The binder covers a two-part surface on its target, a protein-disulfide isomerase from Natrialbaceae. One part is a largely nonpolar stretch near the N-terminus, and the other consists mostly of loops rich in proline and acidic residues. All structures and binding effects described here are computed predictions, with no experimental measurement behind them.

Target sequence: MHRRSFLTLAGTGATLSIAGCTSVFEASLPDDLEGTEPDSDQLPAPSIGSGPVAIDVYEDFGCPSCHDFQADVFPDLEKRLLETDEATYRHRDFPLPADDQSVAMASVARAVQAETMTDDDPAGEFFTYKRAVIAADDWSEDALVDLAASEADIDRNVVADALEEGTYSPTLVADWNRGDEAGVEGTPTVVVDGEQVEDPFDLEAIVSSVEDAT

Starting sequence of the 94-residue minibinder: SEEEAYKRLEQAKESLEEMKELRKNFQKAYEEFQKKIRENPSEEVLKDFQKKEKKFLIDFVQTFWEFTSAMTYFLRYFGYEVSKEALFAFVISQ

A model of the two together, with the target as the first chain:
């Protein structure tokens, strides 16, 4: 389905014949990632917790709703499901992109992960950086790289080179493909044991899904 | 909770207003494009509009997704089921 349906929708009012409503809402790989081969083994999914049920949350660093999820839902999710060893939270990159810098933010976060991870801590400083960049006022490439160096105590040049070269784009494409195959159409999307939770802001639904999967 | 349901309704209202604004702004951009391309049929004018069209589609689809998530929660709390297709038709009618 061509996206011309939305142009007609915007330009001619409410009367639009749309064949295949779902094809109108299909996500497209961001332009910055086109031509990159996926590599799901390049980096592990950054995770919190060690419980048996996986909670995959597909996020875009530039997406305001994802920021609201981290502020309004995640703290209680952590207390009820992660600190209790019932589930493991996995960050999945799904840049729409909601911002021109969404791919850059995700790339730097993965570079931070790669430079700080250990066998016992595969997330490294990923979540430290995630929280810092979400709170930041400046998402220019220099600001993103400077923030990585200061928050994770890593060589600025290593992060800058990774961003410029697209070193972790294969990880981002693998995550994006995974989200697309799971039917992700917007962010944040919460997937528990392979099943989407219809409202990611409904903590009780998330908790119930984890319990059903146990 | 009922409090959470009404919070979701307010979020859905905000998304609906945002979609109306996105459509209005894109209509203006389309009208400007029609004038520009008529006066100067260049690849530069076309590519500039295509960038605006892509941005509009991304923003509209994400905002619609937010609307459906919030509205579905609200309606189900009060015992109503709703399809994404019905919600899309509702949004278009606005």
């Amino acid at each position: 389905m061509h996206r011309r349906s939305f142009l007609t929708l915007a330009g001619t009012g409410a009367t639009l014949s749309i064949a295949g409503c779902t094809s109108v809402f299909e996500a497209s790989l961001p332009d910055d990632l086109e031509g990159t081969e996926p590599d799901s083994d390049q980096l592990p999914a950054p995770s919190i917790g060690s419980g048996p049920v996986a909670i995959d949350v597909y996020e875009d660093f530039g997406c305001p709703s994802c920021h609201d999820f981290q502020a309004d839902v995640f703290p209680d999710l952590e207390k009820r499901l992660l600190e209790t060893d019932e589930a493991t939270y996995r960050h999945r990159d799904f840049p729409l992109p909601a911002d021109d810098q969404s791919v850059a933010m995700a790339s730097v976060a993965r570079a931070v992960q790669a430079e700080t991870m250990t066998d016992d801590d595969p997330a490294g400083e990923f979540f430290t950086y995630k929280r810092a960049v979400i709170a930041a006022d400046d998402w220019s490439e220099d600001a993103l790289v400077d923030l990585a160096a200061s928050e994770a105590d890593i060589d600025r040049n290593v992060v800058a080179d990774a961003l410029e070269e697209g070193t972790y784009s294969p990880t981002l494409v693998a995550d994006w493909n995974r989200g697309d195959e799971a039917g992700v159409e917007g962010t944040p999307t919460v997937v528990v044991d392979g099943e989407q939770v219809e409202d990611p802001f409904d903590l009780e639904a998330i908790v119930s899904s984890v319990e059903d999967a146990t | 909770s009922e409090e959470e349901a009404y919070k979701r309704l307010e979020q859905a209202k905000e998304s609906l207003e945002e979609m109306k604004e996105l459509r209005k702004n894109f209509q203006k951009a389309y009208e400007e494009f029609q004038k520009k391309i008529r006066e100067n049929p260049s690849e530069e004018v076309l590519k500039d509009f295509q960038k605006k069209e892509k941005k509009f589609l991304i923003d509209f689809v994400q905002t619609f997704w937010e609307f459906t998530s919030a509205m579905t929660y609200f309606l189900r709390y009060f015992g109503y089921e709703v399809s994404k297709e019905a919600l899309f038709a509702f949004v278009i009618s606005q």

The binder's second helix supplies most of the starting interface, reaching target F25, L96 and P97 and the loops at E185–P188 and E198–D202. Helices 1 and 3 add nonpolar contacts and salt bridges. Each round mutates the parent sequence, meaning the best design up to that point.

Round 1. Binder F26, on helix 1, rests against target A10. What is the predicted effect of F26L?

Result: The effect is about neutral, and the parent sequence stays. Leucine makes no lasting contact with the target, which suggests that the ring's contact with A10 is worth little.

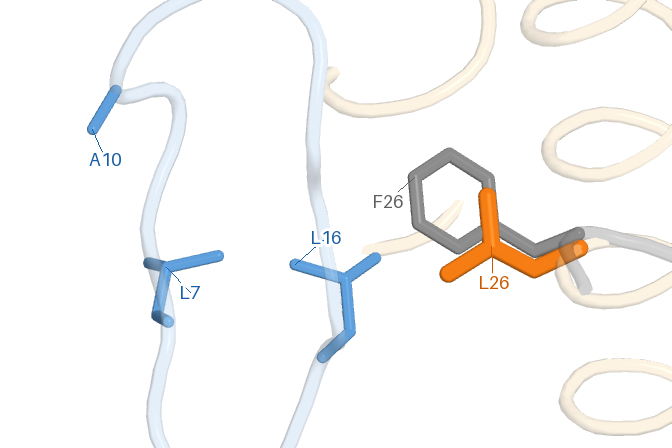
F26L is shown near target L7, A10 and L16, with the old side chain in gray, the new one in orange and target residues in blue. The close-ups each come from a single predicted structure, whose polar contacts are dashed; a bond that most other predictions lack is treated as absent in the text.

Round 2. Binder E85, on helix 3, has no consistent partner on the target. What happens when E85D shortens it while keeping its charge?

Result: This is a predicted gain, and E85D enters the parent sequence. Aspartate has no consistent partner either. Elsewhere, binder T72 now meets target E198, while binder R8 loses its hydrogen bond to the backbone of target F201. These contacts do not clearly explain the gain.

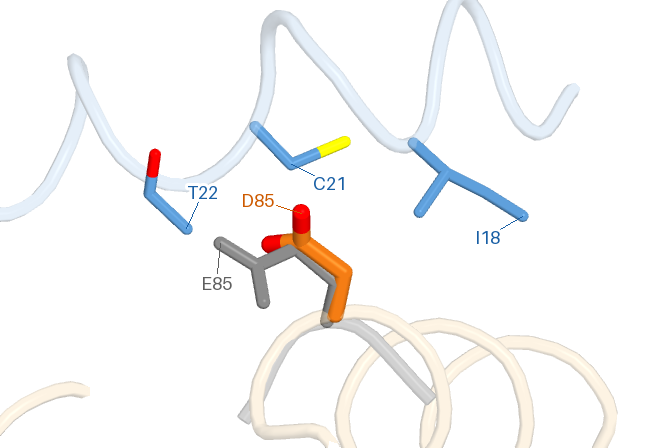
E85D is shown with target I18, C21 and T22.

Round 3. In the parent sequence, R23 on helix 1 lies against target L9 and A10 and hydrogen-bonds to the L9 backbone. How does R23I fare?

Result: The predicted effect is negative, so arginine stays. Isoleucine does not hold on to the target, the binder shifts, and binder E53 parts from target F6. A short hydrocarbon side chain cannot donate the hydrogen bond and probably lacks the reach.

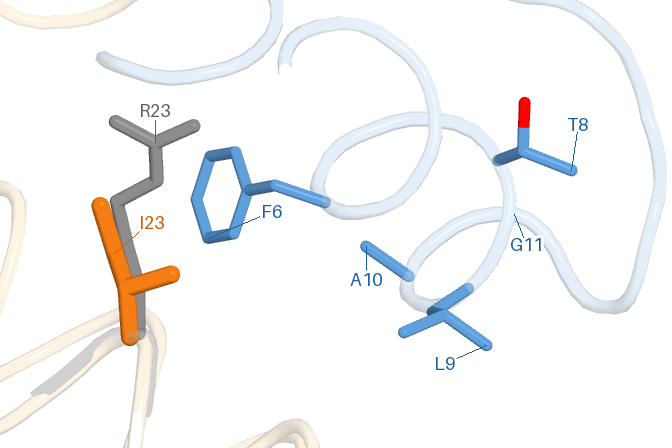
R23I appears beside target F6, T8, L9, A10 and G11.

Round 4. What if R23F replaces that same arginine, the partner of target L9 and A10, with an aromatic ring?

Result: A loss is predicted, and the mutation is dropped. The ring finds no stable contact, and the binder again moves and loses the contact between its E53 and target F6. Bulk alone does not appear to replace arginine.

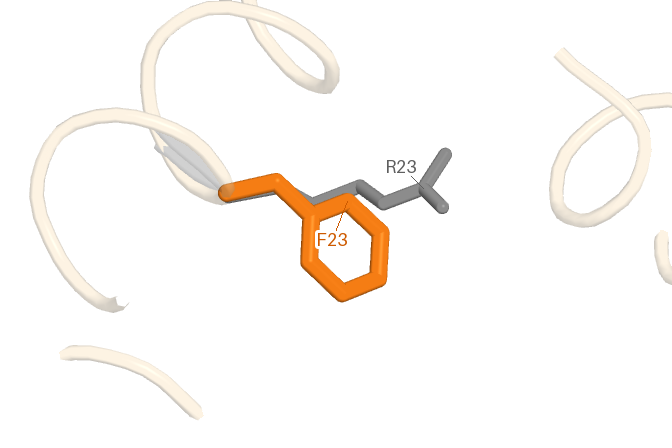
R23F is shown with the old binder laid onto the new pose, and no target residue is near enough to draw.

Round 5. How does R23L, which puts leucine in place of the arginine touching target L9 and A10, compare with the parent sequence?

Result: It gives a predicted loss, so R23 remains. Leucine fails to engage the target, the binder repositions, and binder T72 leaves target E198. All three nonpolar replacements lose the local contacts, suggesting that arginine's length, its hydrogen bonding or both matter here.

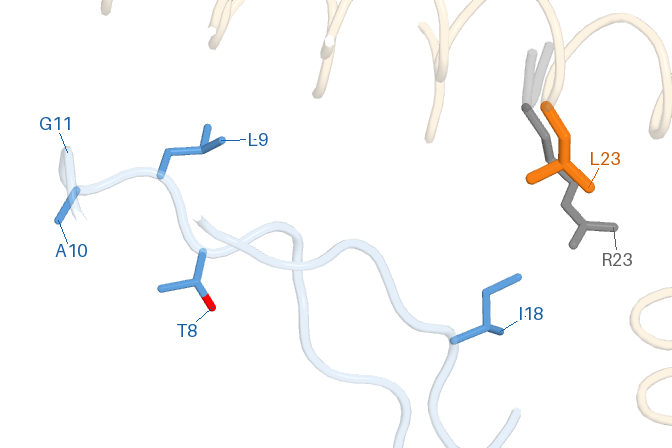
R23L is drawn with target T8, L9, A10, G11 and I18.

Round 6. Binder V61, on helix 2, sits against target F25. What follows when V61R puts a long, charged side chain there?

Result: The predicted effect is positive, and V61R is carried forward with E85D. Arginine hydrogen-bonds to the backbone of target V24 and E26, and the binder settles so that its L57 and F60 meet V24. Backbone carbonyls offer polar partners even in a greasy stretch, which may be why arginine suits this site.

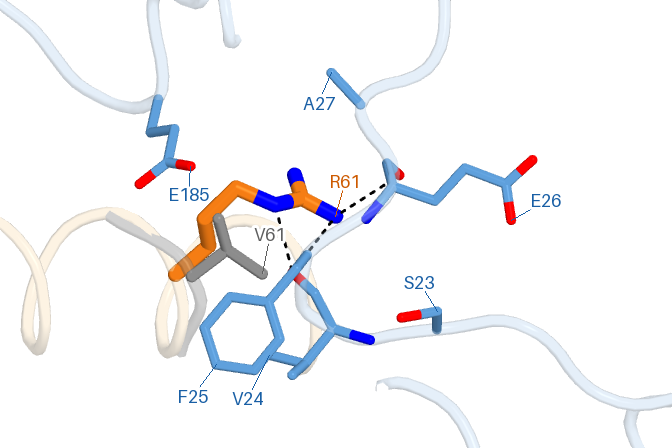
V61R is shown with target S23 through A27 and E185.

Round 7. Binder R61 now bonds to the backbone of target V24 and E26. What does R61N, a change to a shorter polar residue, do?

Result: It brings a predicted loss, and arginine is kept. Asparagine rests on target F25, as valine does, without the backbone bonds. The binder shifts and its L57 leaves target V24. Polarity alone seems insufficient without arginine's reach or charge.

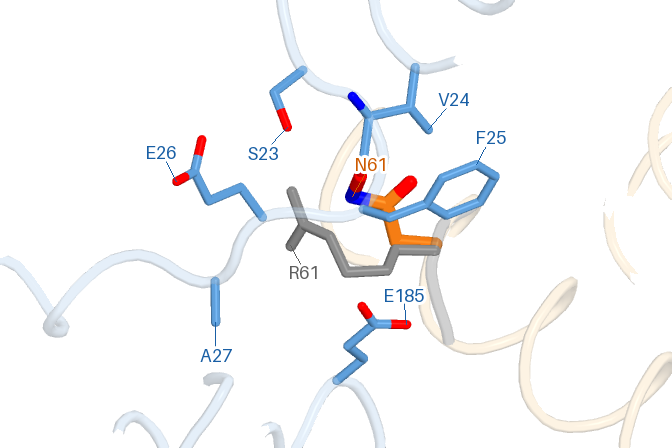
R61N appears with target S23 through A27 and E185.

Round 8. Binder F88, on helix 3, contacts target F25. How does F88I change the prediction?

Result: The predicted effect is negative, so F88 stays. Isoleucine still touches F25, and in the altered pose binder R61 also leans on target E26. The contacts alone do not explain the loss, though a flat ring may fit against F25 better than a branched chain does.

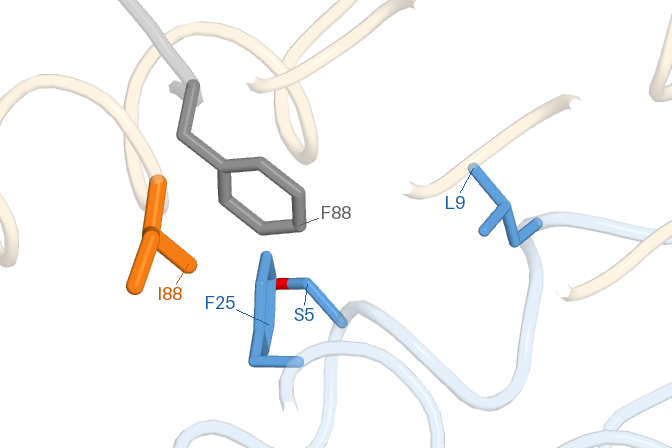
F88I is shown beside target S5, L9 and F25.

Round 9. Binder Y30, on helix 1, touches target A14 in the parent sequence. What comes of removing its hydroxyl with Y30F?

Result: The prediction is essentially unchanged, and tyrosine remains. The binder moves and the ring meets target T15 instead, so the hydroxyl appears dispensable.

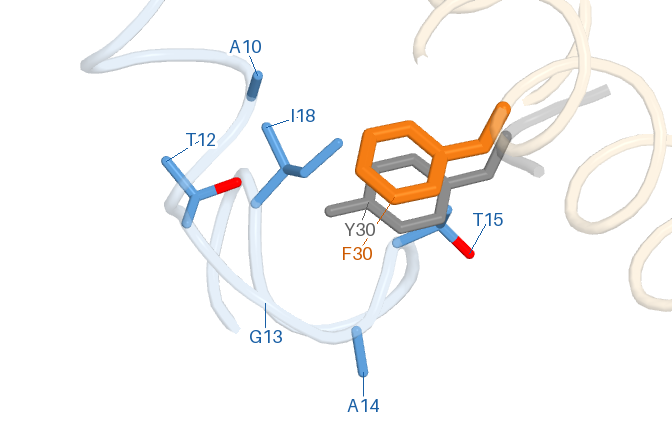
Y30F is drawn with target A10, T12 through T15 and I18.

Round 10. Binder F26, on helix 1, now lies against target T15. What does adding a hydroxyl through F26Y do?

Result: Neither gain nor loss is predicted, and the parent sequence stands. Tyrosine has no persistent contact, and binder L57 slips off target V24 as the pose changes. As with leucine, giving up this position's contact seems to cost little.

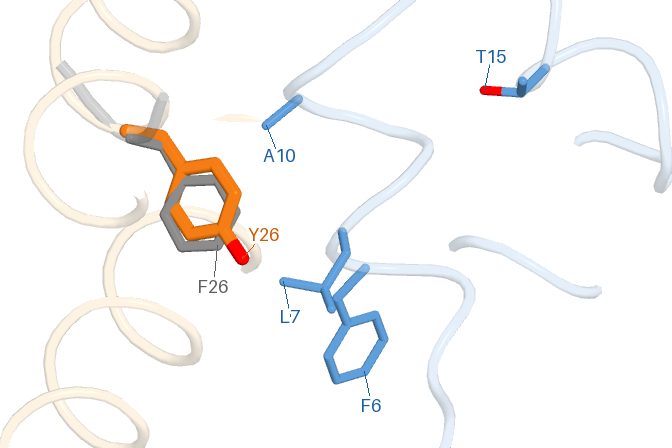
F26Y appears near target F6, L7, A10 and T15.

Round 11. What happens when Y30T replaces the helix 1 ring that touches target A14 with a small polar side chain?

Result: The predicted effect is neutral, and the mutation is not kept. Threonine makes no lasting contact. The binder shifts, its R61 leaning on target E26 and its L57 leaving target V24. Apparently neither the hydroxyl nor the ring is essential at position 30.

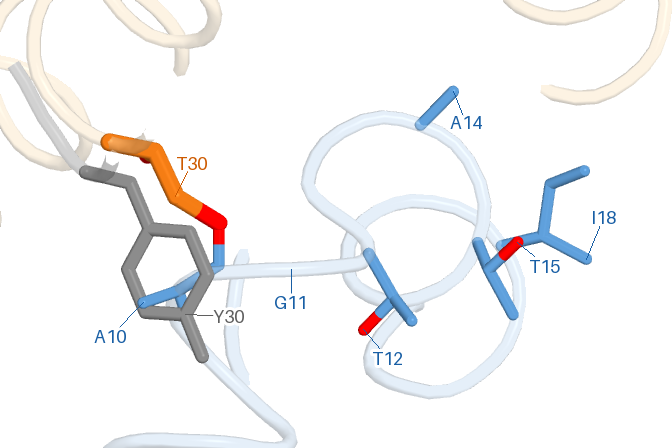
Y30T is shown with target A10, G11, T12, A14, T15 and I18.

Round 12. Binder F49, on helix 2, has no regular target contact in the parent sequence. How does F49L fare?

Result: It comes out about level, so F49 stays. Leucine also lacks a regular partner, while the binder moves and its L57 loses target V24. The position probably contributes little to the interface.

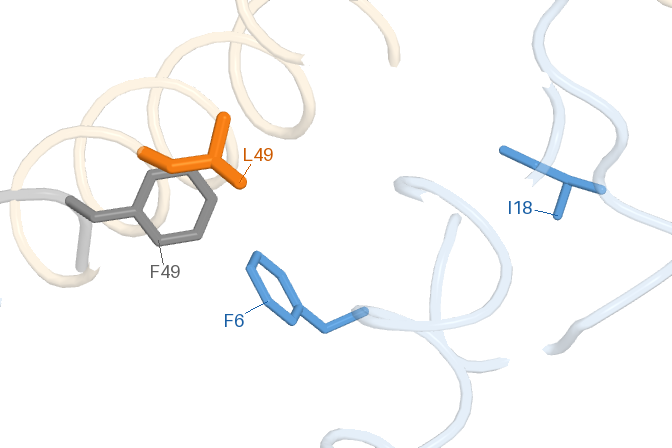
F49L is drawn with target F6 and I18.

Round 13. Binder S69, on helix 2, touches target D199. What is the effect of S69I, which makes it larger and nonpolar?

Result: A large gain is predicted, and S69I joins E85D+V61R in the parent sequence. Isoleucine keeps the D199 contact and extends to target P200, which binder W65 also touches. The pose changes, separating binder L57 from target V24 and binder Y73 from target D202. Covering the nonpolar proline ring probably outweighs those losses, since even an acidic loop can offer hydrophobic surface.

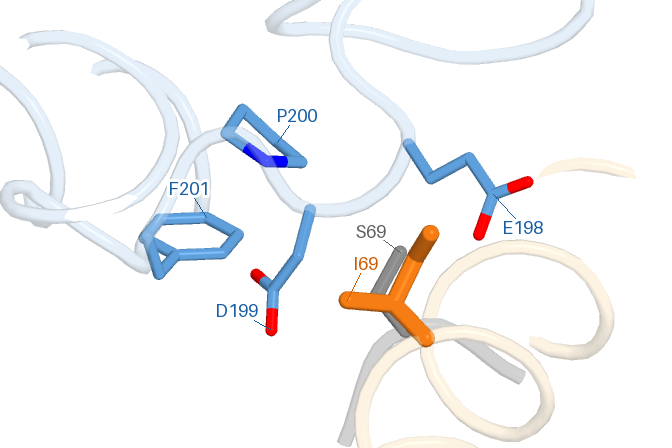
S69I is shown beside target E198, D199, P200 and F201.

Round 14. Binder W65, on helix 2, lies across target E185, G186, T187, P188 and P200. What does W65Q do?

Result: The predicted effect is strongly negative, and tryptophan is retained. Glutamine touches G186 and hydrogen-bonds to its backbone but gives up the other contacts. The new bond apparently cannot make up for a broad ring that spans both loops and their prolines.

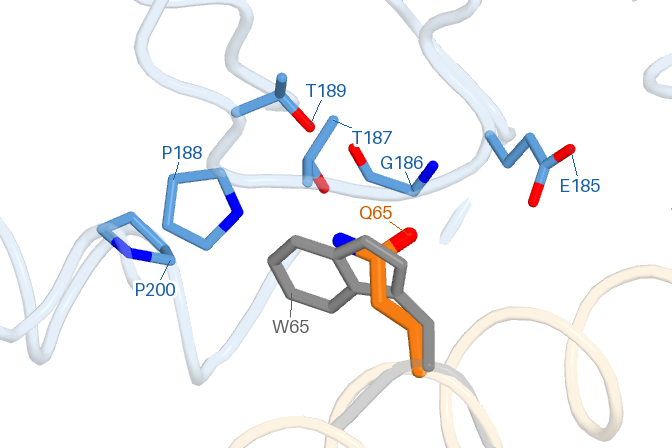
W65Q appears with target E185 through T189 and P200.

Round 15. Binder K54, on helix 2, forms a salt bridge with target D31. How does the uncharged replacement K54N compare?

Result: There is little predicted difference, and lysine stays. The binder shifts, and asparagine has no stable partner. The salt bridge may add little because water competes for both charges.

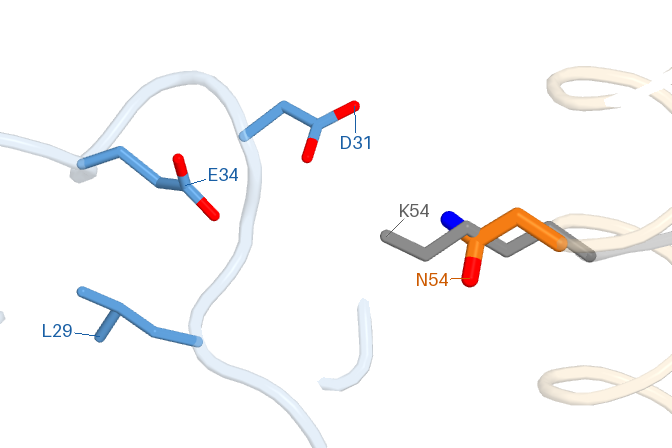
K54N is drawn with target L29, D31 and E34.

Round 16. Binder I92, on helix 3, rests on target L16. What follows from the more flexible side chain of I92M?

Result: The prediction holds about steady, leaving the parent sequence as it is. In a changed pose, both the methionine and binder F88 meet target I18. One nonpolar contact seems to substitute for another.

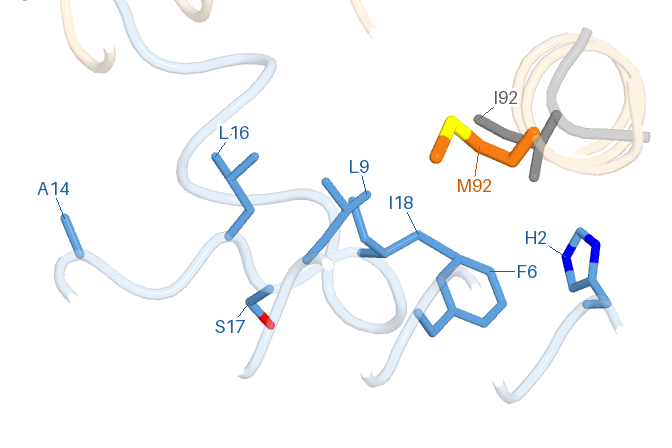
I92M is shown with target H2, F6, L9, A14 and L16 through I18.

Round 17. Binder F67, on helix 2, makes no sustained contact with the target. What is the effect of F67Y?

Result: It is predicted to be neutral and is not adopted. Tyrosine likewise stays off the target. The binder moves so that its R23 hydrogen-bonds to the backbone of target L9, its F60 touches L9 and its F26 touches target A10, with no evident net benefit.

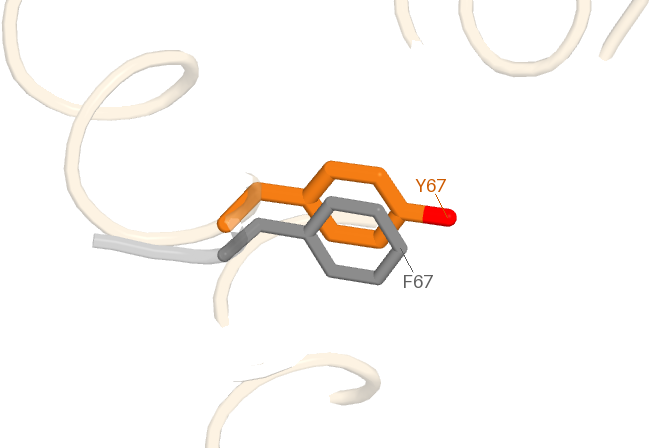
F67Y is shown with no target residue close enough to draw.

The best design overall is E85D+V61R+S69I, a large predicted gain over the start, with a confidently modelled interface. Its sequence is: SEEEAYKRLEQAKESLEEMKELRKNFQKAYEEFQKKIRENPSEEVLKDFQKKEKKFLIDFRQTFWEFTIAMTYFLRYFGYEVSKDALFAFVISQ

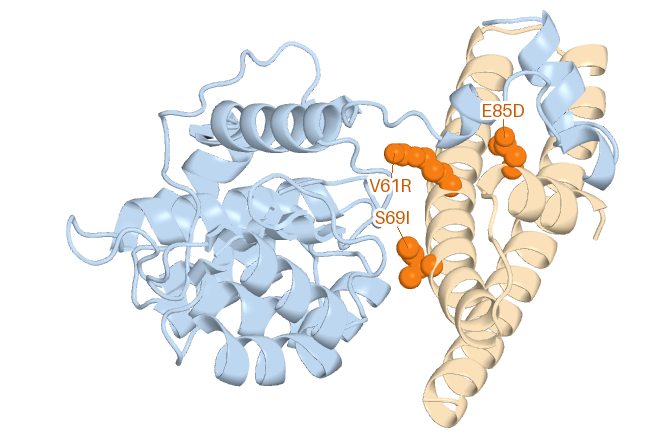
The whole final complex is shown with the target in pale blue, the binder in pale orange and the side chains that differ from the start as orange spheres.

Against this target, the predictions most strongly favor nonpolar coverage of the proline-bearing loops by binder helix 2. That calls for a broad aromatic residue, W65, over target E185–P188 and P200, and a branched hydrophobic one, I69, on target D199 and P200. Binder I58, Q62 and F64 and the salt bridges from R8, R76 and K84 also belong to the modelled interface, though no round tests them.

Along the target's N-terminal stretch, the predictions favor an aromatic ring at binder position 88 and long hydrogen-bond donors, here arginine, at 23 and 61. Their exact contacts vary with the pose: in the final model, R23 bonds to the backbone of target G13, while R61 lies against target V24, F25 and E26. Aspartate is preferred to glutamate at binder position 85 for no clear structural reason, and positions 26, 30, 49, 54, 67 and 92 tolerate the mutations tried. The choices predicted to be worth avoiding in the binder are nonpolar residues at 23, short side chains at 61, isoleucine at 88 and, above all, smaller polar residues at 65 and 69.